Designing a nanobody against a CENP-V/GFA domain-containing protein

The site on this CENP-V/GFA domain-containing protein posed a problem of mixed chemistry. Its loops presented nonpolar side chains and exposed backbone, with charged residues close by. A binder covering such a surface must displace water from the nonpolar parts without leaving polar groups short of partners.

The target sequence was: MPDLPATGSCRCGALQVEVSAPPIMTAACHCRGCQKMSASAFSLTAMVPARGFRVVSGTPVQGGIKGPVCSHFHCAACFAWVFTRITGMEDLVNIRPVMFDRPAWCEPFIETLCAEKLPWFTTPARHHFDGFPPEDRFAGLMAEFADAMAGRL

The starting binder was a nanobody (VHH): QVQLQESGGGLVQPGGSLRLSCAASGFTISDFLMNWVRQAPEKGLEWVSAIMAFFNIRYYKDSVKGRFTVSRDNAKNTLYLQMNSLKPEDAAQYYCAKSEDYDSFQYDYRGQGTQVTVSS

Here is the predicted structure of the unmutated complex.
């Protein structure tokens, strides 16, 4: 197992977070919202257990878009998007894995919202979804991820 | 092509019930965040309810919680809104809408709407 806990930070260092449990999934999201929030072709996500996530320095502020589903948290000083919480999925936190020195956390296993993907772009993701994974597929995807990726996290 | 067709609106008295349907084609509704939005005369669009692709998580505007229930039938590719205990404030044109991300309310992917009228 890679060393845990791991510390990640925003670009300026003022907001620091700690992850003490390995990711259960990694993803690239191609939706237009993620393109705009990342100023890039996609966002990268590592999904981690909430019990293994904490803010250790700084005070995150909610930013991006405010809606009933997602709460996006940013550094108040440099505005880096660091993590997201999803209403109704409180046992998980979606971190920006690029905030950590963990290259394997940045490698997407799945791609979501590929209906919005920029057509010239590819990732190494093993599974591709026009929208989200079907609800009955996610447990199987997590098991496949654990088998394929957990020794590398 | 994404197409959405709402139905099931009508005239009811306060306290009555209606069930709205939204038949979808060109995409699989269980793969997306699906929404109900409404528009009263001379008002902007108001978000009402959503159902998440993951885990069938349901979201409601506070003023409709306990009265409205969103659901879907994946075999029919159809979204539903069961509306109980209707109030005059609920009168509006109702639309279903497909989100292009986790939390976006996209107007480009909605149907023609169905009218709900609540009057004594």
């Amino acid at each position: 197992m890679p060393d845990l806990p791991a510390t990640g930070s925003c670009r300026c260092g003022a907001l620091q977070v700690e992850v003490s449990a390995p990711p259960i999934m990694t993803a690239a999201c191609h939706c237009r919202g993620c393109q705009k929030m990342s100023a890039s072709a996609f966002s990268l996500t590592a999904m981690v257990p909430a019990r293994g996530f904490r803010v250790v320095s700084g005070t995150p502020v909610q930013g991006g878009i405010k809606g009933p589903v997602c709460s996006h948290f940013h550094c108040a000083a440099c505005f880096a998007w660091v993590f997201t919480r999803i209403t109704g999925m409180e046992d998980l936190v979606n971190i920006r894995p690029v905030m950590f020195d963990r290259p394997a956390w940045c490698e997407p296993f799945i791609e979501t919202l590929c209906a919005e993907k920029l057509p010239w772009f590819t990732t190494p993701a093993r599974h591709h979804f026009d929208g989200f994974p079907p609800e009955d597929r996610f447990a199987g995807l997590m098991a496949e991820f654990a088998d394929a990726m957990a020794g590398r996290l | 092509q994404v197409q959405l067709q709402e139905s099931g609106g009508g005239l009811v008295q306060p306290g009555g019930s209606l069930r709205l349907s939204c038949a979808a084609s060109g995409f699989t509704i269980s793969d997306f965040l699906m929404n109900w939005v409404r528009q009263a005369p001379e008002k902007g669009l108001e978000w009402v309810s959503a159902i998440m692709a993951f885990f069938n998580i349901r979201y409601y505007k506070d003023s409709v919680k306990g009265r409205f229930t969103v659901s879907r039938d994946n075999a029919k590719n159809t979204l539903y809104l069961q509306m109980n205990s209707l109030k005059p404030e609920d009168a509006a044109q109702y639309y279903c809408a497909k989100s292009e991300d986790y939390d976006s309310f996209q107007y480009d992917y909605r149907g023609q709407g169905t009218q709900v009228t609540v009057s004594s």

All structures were computed rather than measured, so every effect on binding should be read as a prediction. Residues were numbered sequentially along each chain, not by an antibody scheme. Each variant was made from the best design so far, called the current lead, and compared with it.

The first replacement was D31T, in the binder's CDR1 loop, where Asp31 formed a backbone-to-backbone hydrogen bond with target Phe132. Were the binder to take on D31T, the predicted result would be an improvement in binding, and the variant became the current lead. Thr31 kept the bond and rested against target Pro134, while binder Phe54 and Phe55 gained contacts with target Glu135. Removing a negative charge near target Asp130 and Glu135 may have helped.

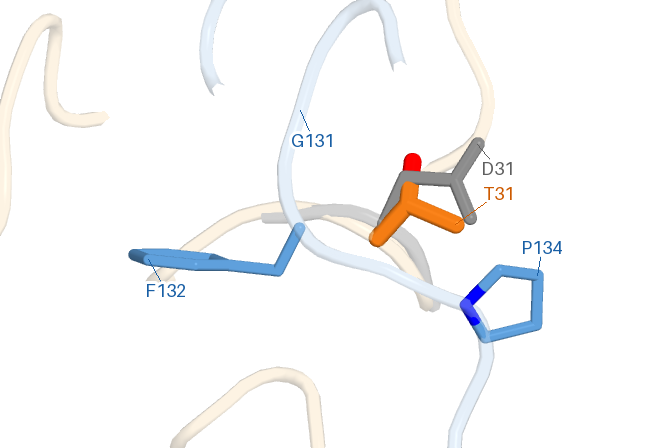
D31T beside target Gly131, Phe132 and Pro134, with the old side chain gray, the new one orange and target residues blue. The close-ups each come from a single predicted structure, whose polar contacts are dashed; the text goes by what most predictions agree on, which may be fewer bonds.

M52S+F54I altered CDR2, where Met52 grazed target Val69 and Phe54 lay against target Met89, Phe132 and Glu135. The binder with this pair was predicted to match the current lead, which was retained. Ser52 made no lasting contact, and Ile54 met target Phe132, Pro133 and Phe138. The new nonpolar packing may have offset what was lost.

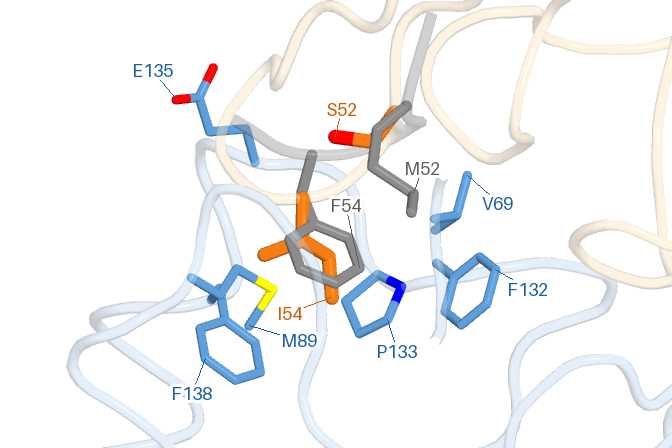
M52S+F54I with target Val69, Met89, Phe132, Pro133, Glu135 and Phe138.

L33F+A53Y enlarged binder Leu33, which touched target Val69, and Ala53, which touched target Phe132. With these replacements, the binder was expected to bind less tightly. Both rings kept the same partners, but binder Phe54 lost its contact with Phe132. Crowding was a plausible cause, although neither replacement was tested alone.

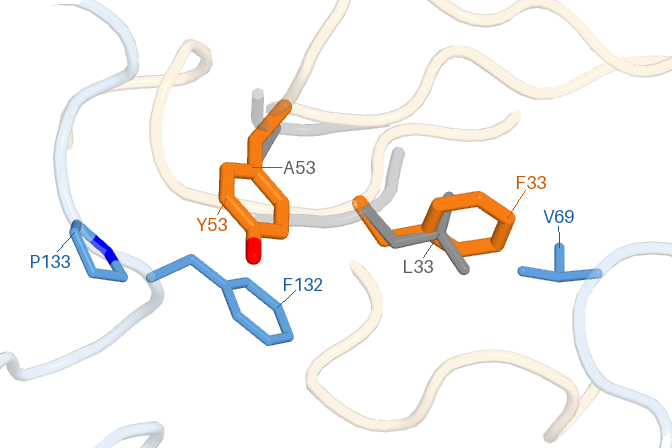
L33F+A53Y with target Val69, Phe132 and Pro133.

N56R+D103L changed binder Asn56, which scarcely reached target Glu135, and CDR3 residue Asp103, which lay against target Gly67, Val69 and Cys70 and hydrogen-bonded to the backbone of the latter two. Once both replacements were made, the modelled interaction was severely undermined. Arg56 formed a salt bridge with Glu135, though binder Phe54 and Phe55 lost their contacts there. Leu103 touched target Cys70 and His72, but a hydrocarbon side chain cannot accept hydrogen bonds, and their loss probably contributed.

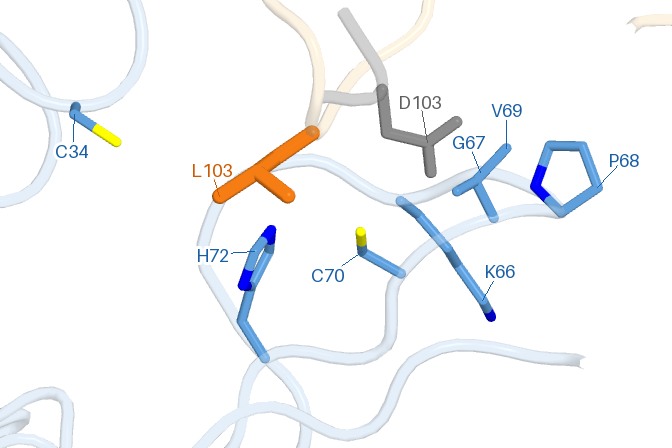
D103L with target Gly67, Val69, Cys70 and His72.

N56S changed only binder Asn56, at the edge of contact with target Glu135. For this variant, binding was expected to be on par with the current lead's, and it was not adopted. Ser56 likewise only brushed Glu135, suggesting that one small polar residue served as well as another here.

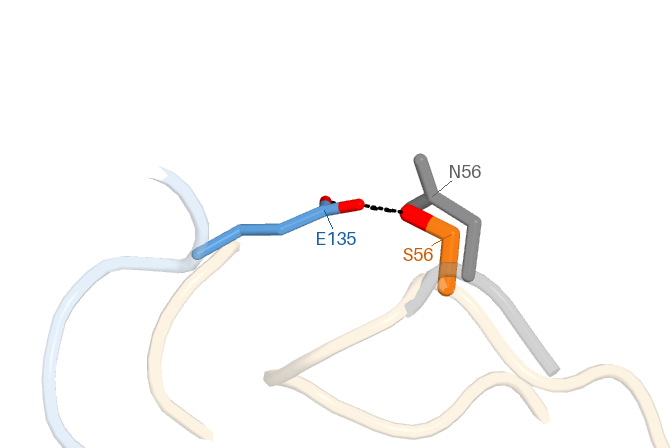
N56S with target Glu135.

E100R reversed a charge in CDR3, where Glu100 touched target Arg32 and sat near the similarly charged target Glu116. Were the binder to take on E100R, the computed result would be better binding, so the replacement was carried forward. Arg100 formed a salt bridge with Glu116, and binder Tyr102 gained contacts with target Cys31, Cys34 and His72. Turning repulsion into attraction apparently outweighed placing a positive charge near Arg32.

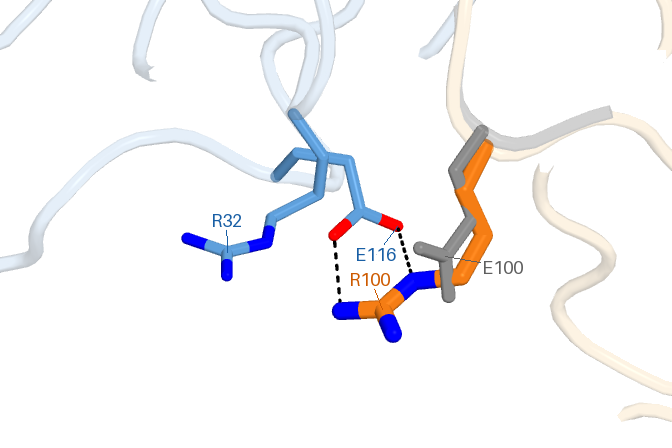
E100R with target Arg32 and Glu116.

N56W put a large ring in place of binder Asn56, still only grazing target Glu135. The binder with N56W was predicted to underperform the current lead. Trp56 engaged Glu135 no better, while binder Tyr102 lost target Cys34 and binder Phe105 traded target Ile65 for Pro68. The local contacts did not explain the result.

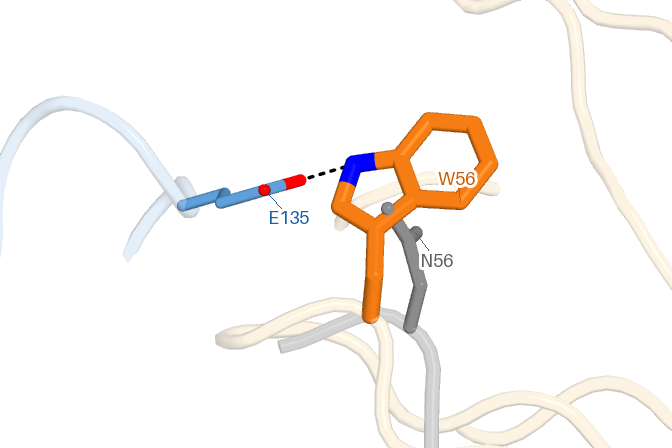
N56W with target Glu135.

D101Y+Y102W enlarged adjacent CDR3 residues: Asp101 touched target Cys31, and Tyr102 touched target Cys31, Cys34, Cys70, His72 and Phe132. With this pair, the binder was expected to bind about as tightly, and the current lead stood. Tyr101 reached target Arg32, Gly33 and Ile65 and hydrogen-bonded to Lys36, while Trp102 exchanged Cys34 and His72 for Val69. However, the binder shifted and its Thr31 lost the backbone bond, so gains in one loop may have been cancelled in another.

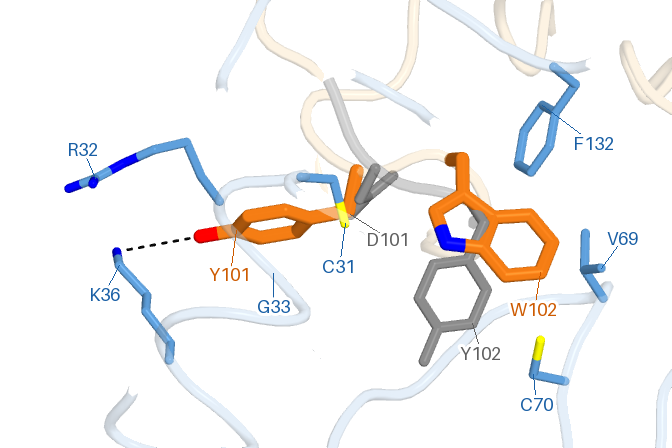
D101Y+Y102W with target Cys31, Arg32, Gly33, Lys36, Val69, Cys70 and Phe132.

T31F+D101T replaced binder Thr31, which bonded to target Phe132 and touched Pro134, and binder Asp101, which touched target Cys31. Once these replacements were made, the predicted interaction was undermined. The binder sat differently, with Phe31 against target Leu113, Ala115, Asp130 and Gly131, and Thr101 hardly reaching Gly33. The backbone bond disappeared and binder Phe32 lost Asp130 and Gly131, a rearrangement that was probably costly, whichever replacement caused it.

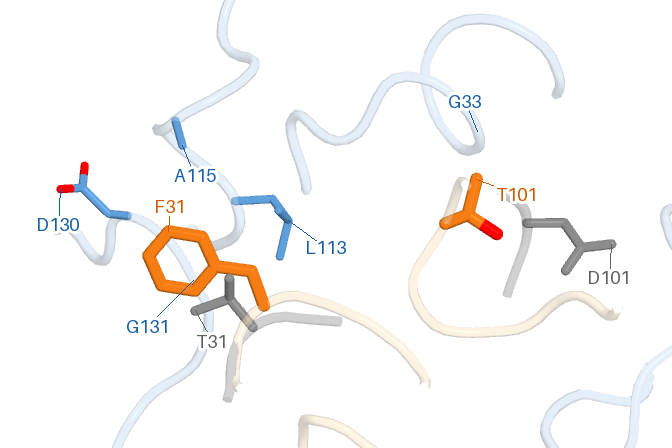
T31F+D101T, with the old binder laid onto the new pose, beside target Gly33, Leu113, Ala115, Asp130 and Gly131.

F54Y+Y59W exchanged two CDR2 aromatics. Phe54 touched target Met89 and Phe132, while Tyr59 lay on target Pro68, Val69 and Thr87 and hydrogen-bonded to the Thr87 backbone. For this variant, binding was expected to be far weaker than the current lead's. Tyr54 lost Met89, Trp59 kept the hydrogen bond but lost Pro68, and binder Asp103 lost its bond to Val69. One or both larger side chains may have disturbed the seating of the loops.

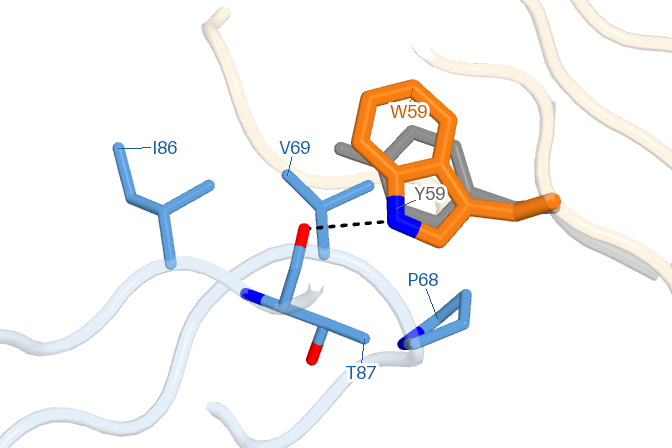
Y59W with target Pro68, Val69, Ile86 and Thr87.

N56S+Q106E changed two peripheral binder residues, Asn56 brushing target Glu135 and Gln106, in CDR3, brushing target Lys36. The binder with this pair was predicted to outbind the current lead and took its place. Ser56 now hydrogen-bonded to Glu135, whereas Glu106 had no stable partner. The bond may have helped, but N56S alone had made no clear difference in an earlier lead, so neither replacement could be given the credit.

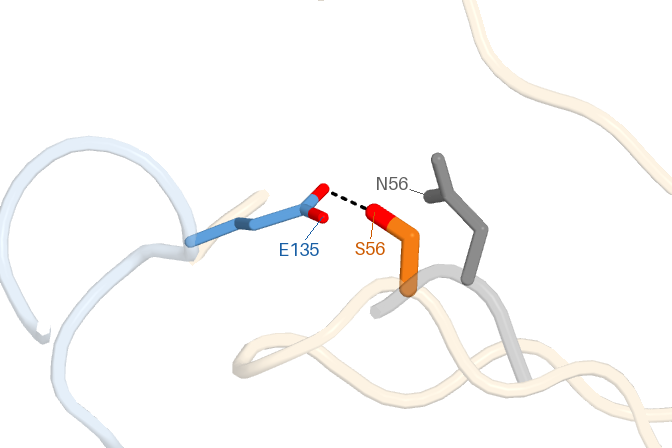
N56S with target Glu135.

S104K lengthened CDR3 residue Ser104, which rested on target Pro68. With S104K, the binder was expected to bind less tightly. Lys104 still touched Pro68 but formed no salt bridge, and binder Asp108 came near target Glu116. An unpaired charge at the interface, or repulsion between those acids, could have been responsible.

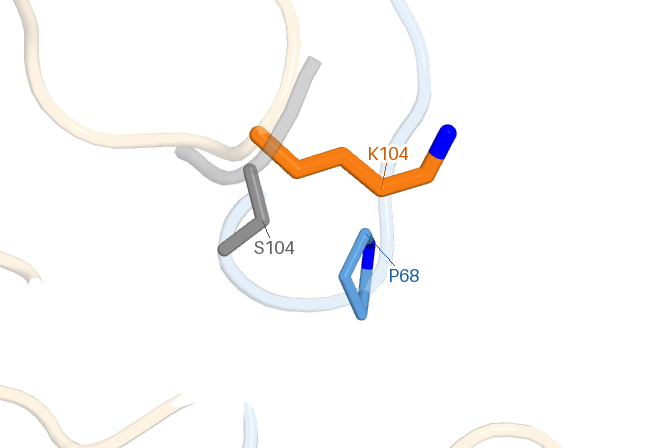
S104K with target Pro68.

T31Y placed a ring at binder Thr31, the partner of target Phe132 and Pro134. Once T31Y was made, the modelled interaction was preserved as in the current lead, which was kept. Tyr31 retained both the backbone bond and the Pro134 contact, suggesting that bulk was acceptable while the backbone stayed in place.

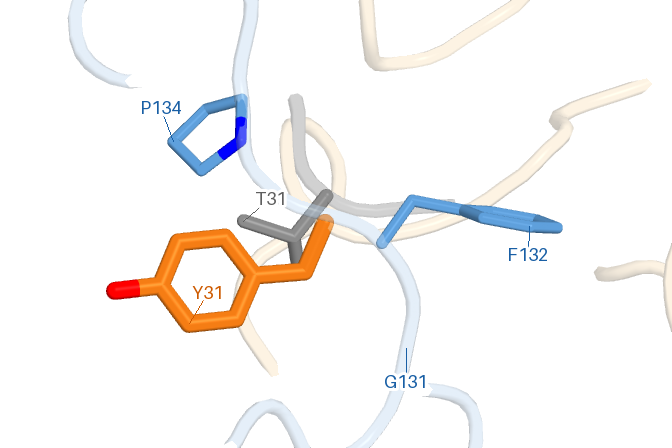
T31Y with target Gly131, Phe132 and Pro134.

F54I, now alone, removed the binder ring that touched target Met89 and Phe132. For this variant, predicted binding was on par with the current lead's, and Phe54 stayed. Ile54 lay against Phe132 and Pro133, so the position seemed to need nonpolar character more than an aromatic ring.

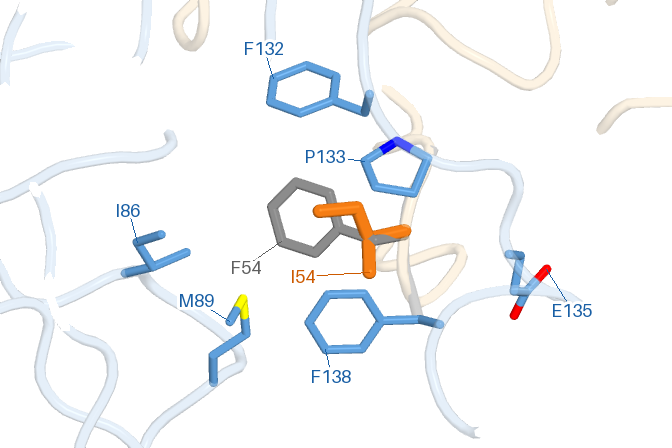
F54I with target Ile86, Met89, Phe132, Pro133, Glu135 and Phe138.

F32R+F55L replaced binder Phe32, which covered target Asp130 and Gly131, and Phe55, which touched target Met89 and Phe138. Were the binder to take on both, the predicted result would be a large loss of binding. Arg32 formed a salt bridge with target Glu116 instead, Leu55 kept only Met89, and binder Thr31 lost its backbone bond. The new charge pair apparently could not repay the lost packing and hydrogen bonding.

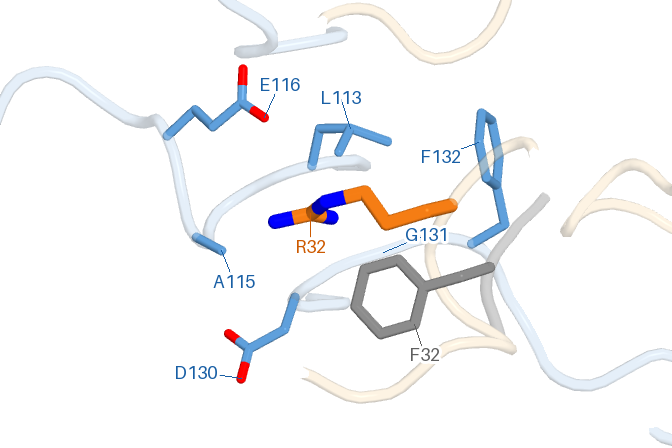
F32R with target Leu113, Ala115, Glu116, Asp130, Gly131 and Phe132.

T31N substituted an amide for binder Thr31, beside target Phe132 and Pro134. The binder with T31N was computed to match the current lead and did not displace it. Asn31 kept the backbone bond without touching Pro134. Because asparagine resembles an uncharged aspartate, this suggested that D31T had worked mainly by removing charge.

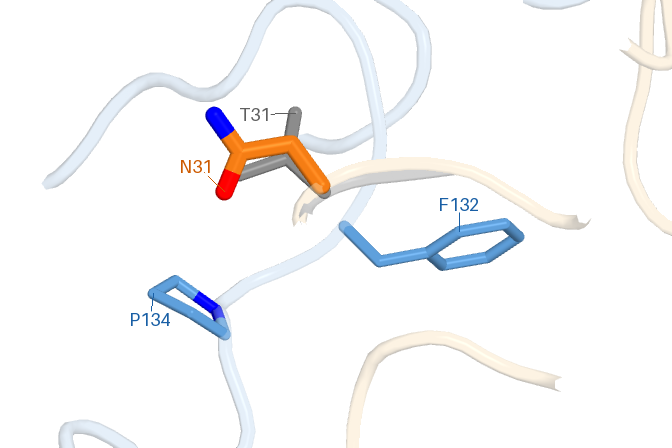
T31N with target Phe132 and Pro134.

T31S+F32Y trimmed binder Thr31, again at target Phe132 and Pro134, and added a hydroxyl to Phe32, over target Asp130 and Gly131. With this pair, the binder was expected to bind about as tightly, leaving the current lead unchanged. Ser31 lost Pro134, but the backbone bond and the ring's contacts survived, and these were probably what mattered.

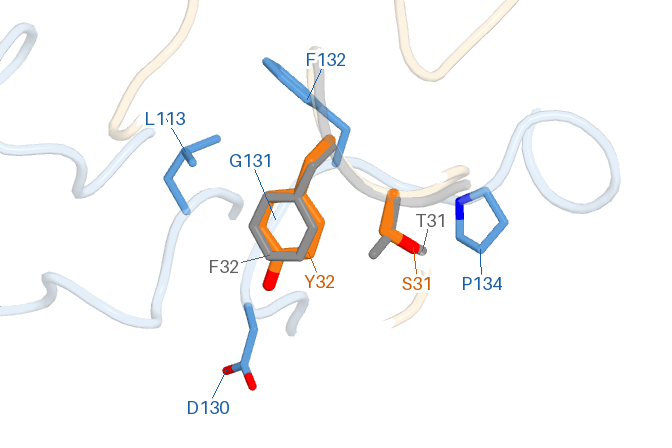
T31S+F32Y with target Leu113, Asp130, Gly131, Phe132 and Pro134.

F105L changed CDR3 residue Phe105, which lay along target Ile65, Lys66 and Gly67. Once F105L was made, the predicted interaction was preserved, and the current lead remained. Leu105 touched the same residues, so a smaller nonpolar side chain appeared sufficient.

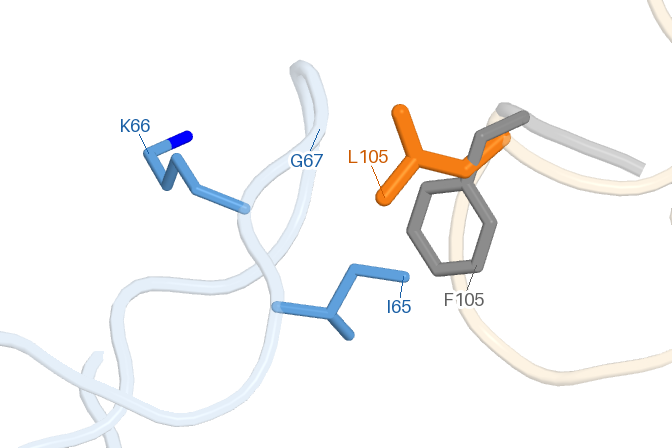
F105L with target Ile65, Lys66 and Gly67.

The best design overall carried D31T+N56S+E100R+Q106E. It was predicted to bind far better than the starting nanobody, and its interface was modelled with confidence.

Its sequence was: QVQLQESGGGLVQPGGSLRLSCAASGFTISTFLMNWVRQAPEKGLEWVSAIMAFFSIRYYKDSVKGRFTVSRDNAKNTLYLQMNSLKPEDAAQYYCAKSRDYDSFEYDYRGQGTQVTVSS

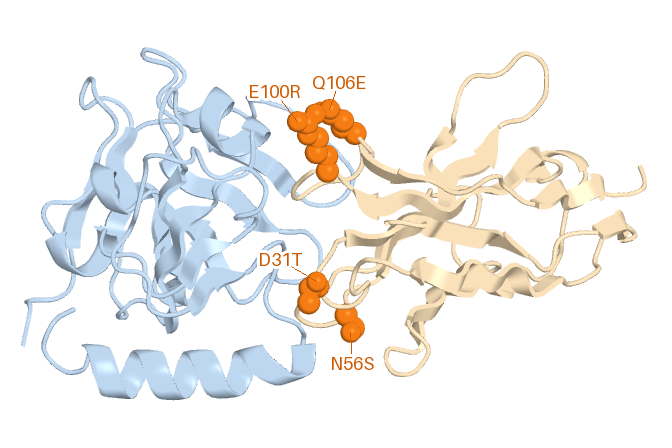
The final complex, with the target pale blue, the binder pale orange and the side chains that differ from the start as orange spheres.

In CDR1, the predictions favored an uncharged residue at position 31 with its backbone bonded to target Phe132, followed by an aromatic ring over target Asp130 and Gly131. In CDR2, they favored nonpolar cover for target Met89, Phe132 and Phe138, supplied by Phe55 and either phenylalanine or isoleucine at 54, with a small polar residue at 56 and Tyr59 bonded to the backbone of target Thr87. In CDR3, they favored Arg100 opposite target Glu116, an aromatic residue at 102, Asp103 bonded to the backbone of target Val69 and Cys70, and a nonpolar residue at 105.

The predictions disfavored tryptophan at binder position 56 and lysine at 104. On the less certain evidence of paired replacements, they also disfavored enlarging 33 and 53 or 54 and 59, combining Phe31 with Thr101, making 103 nonpolar, and removing the rings at 32 and 55. Variants that gained a salt bridge while giving up hydrogen bonds to the target's backbone were predicted to bind far more weakly.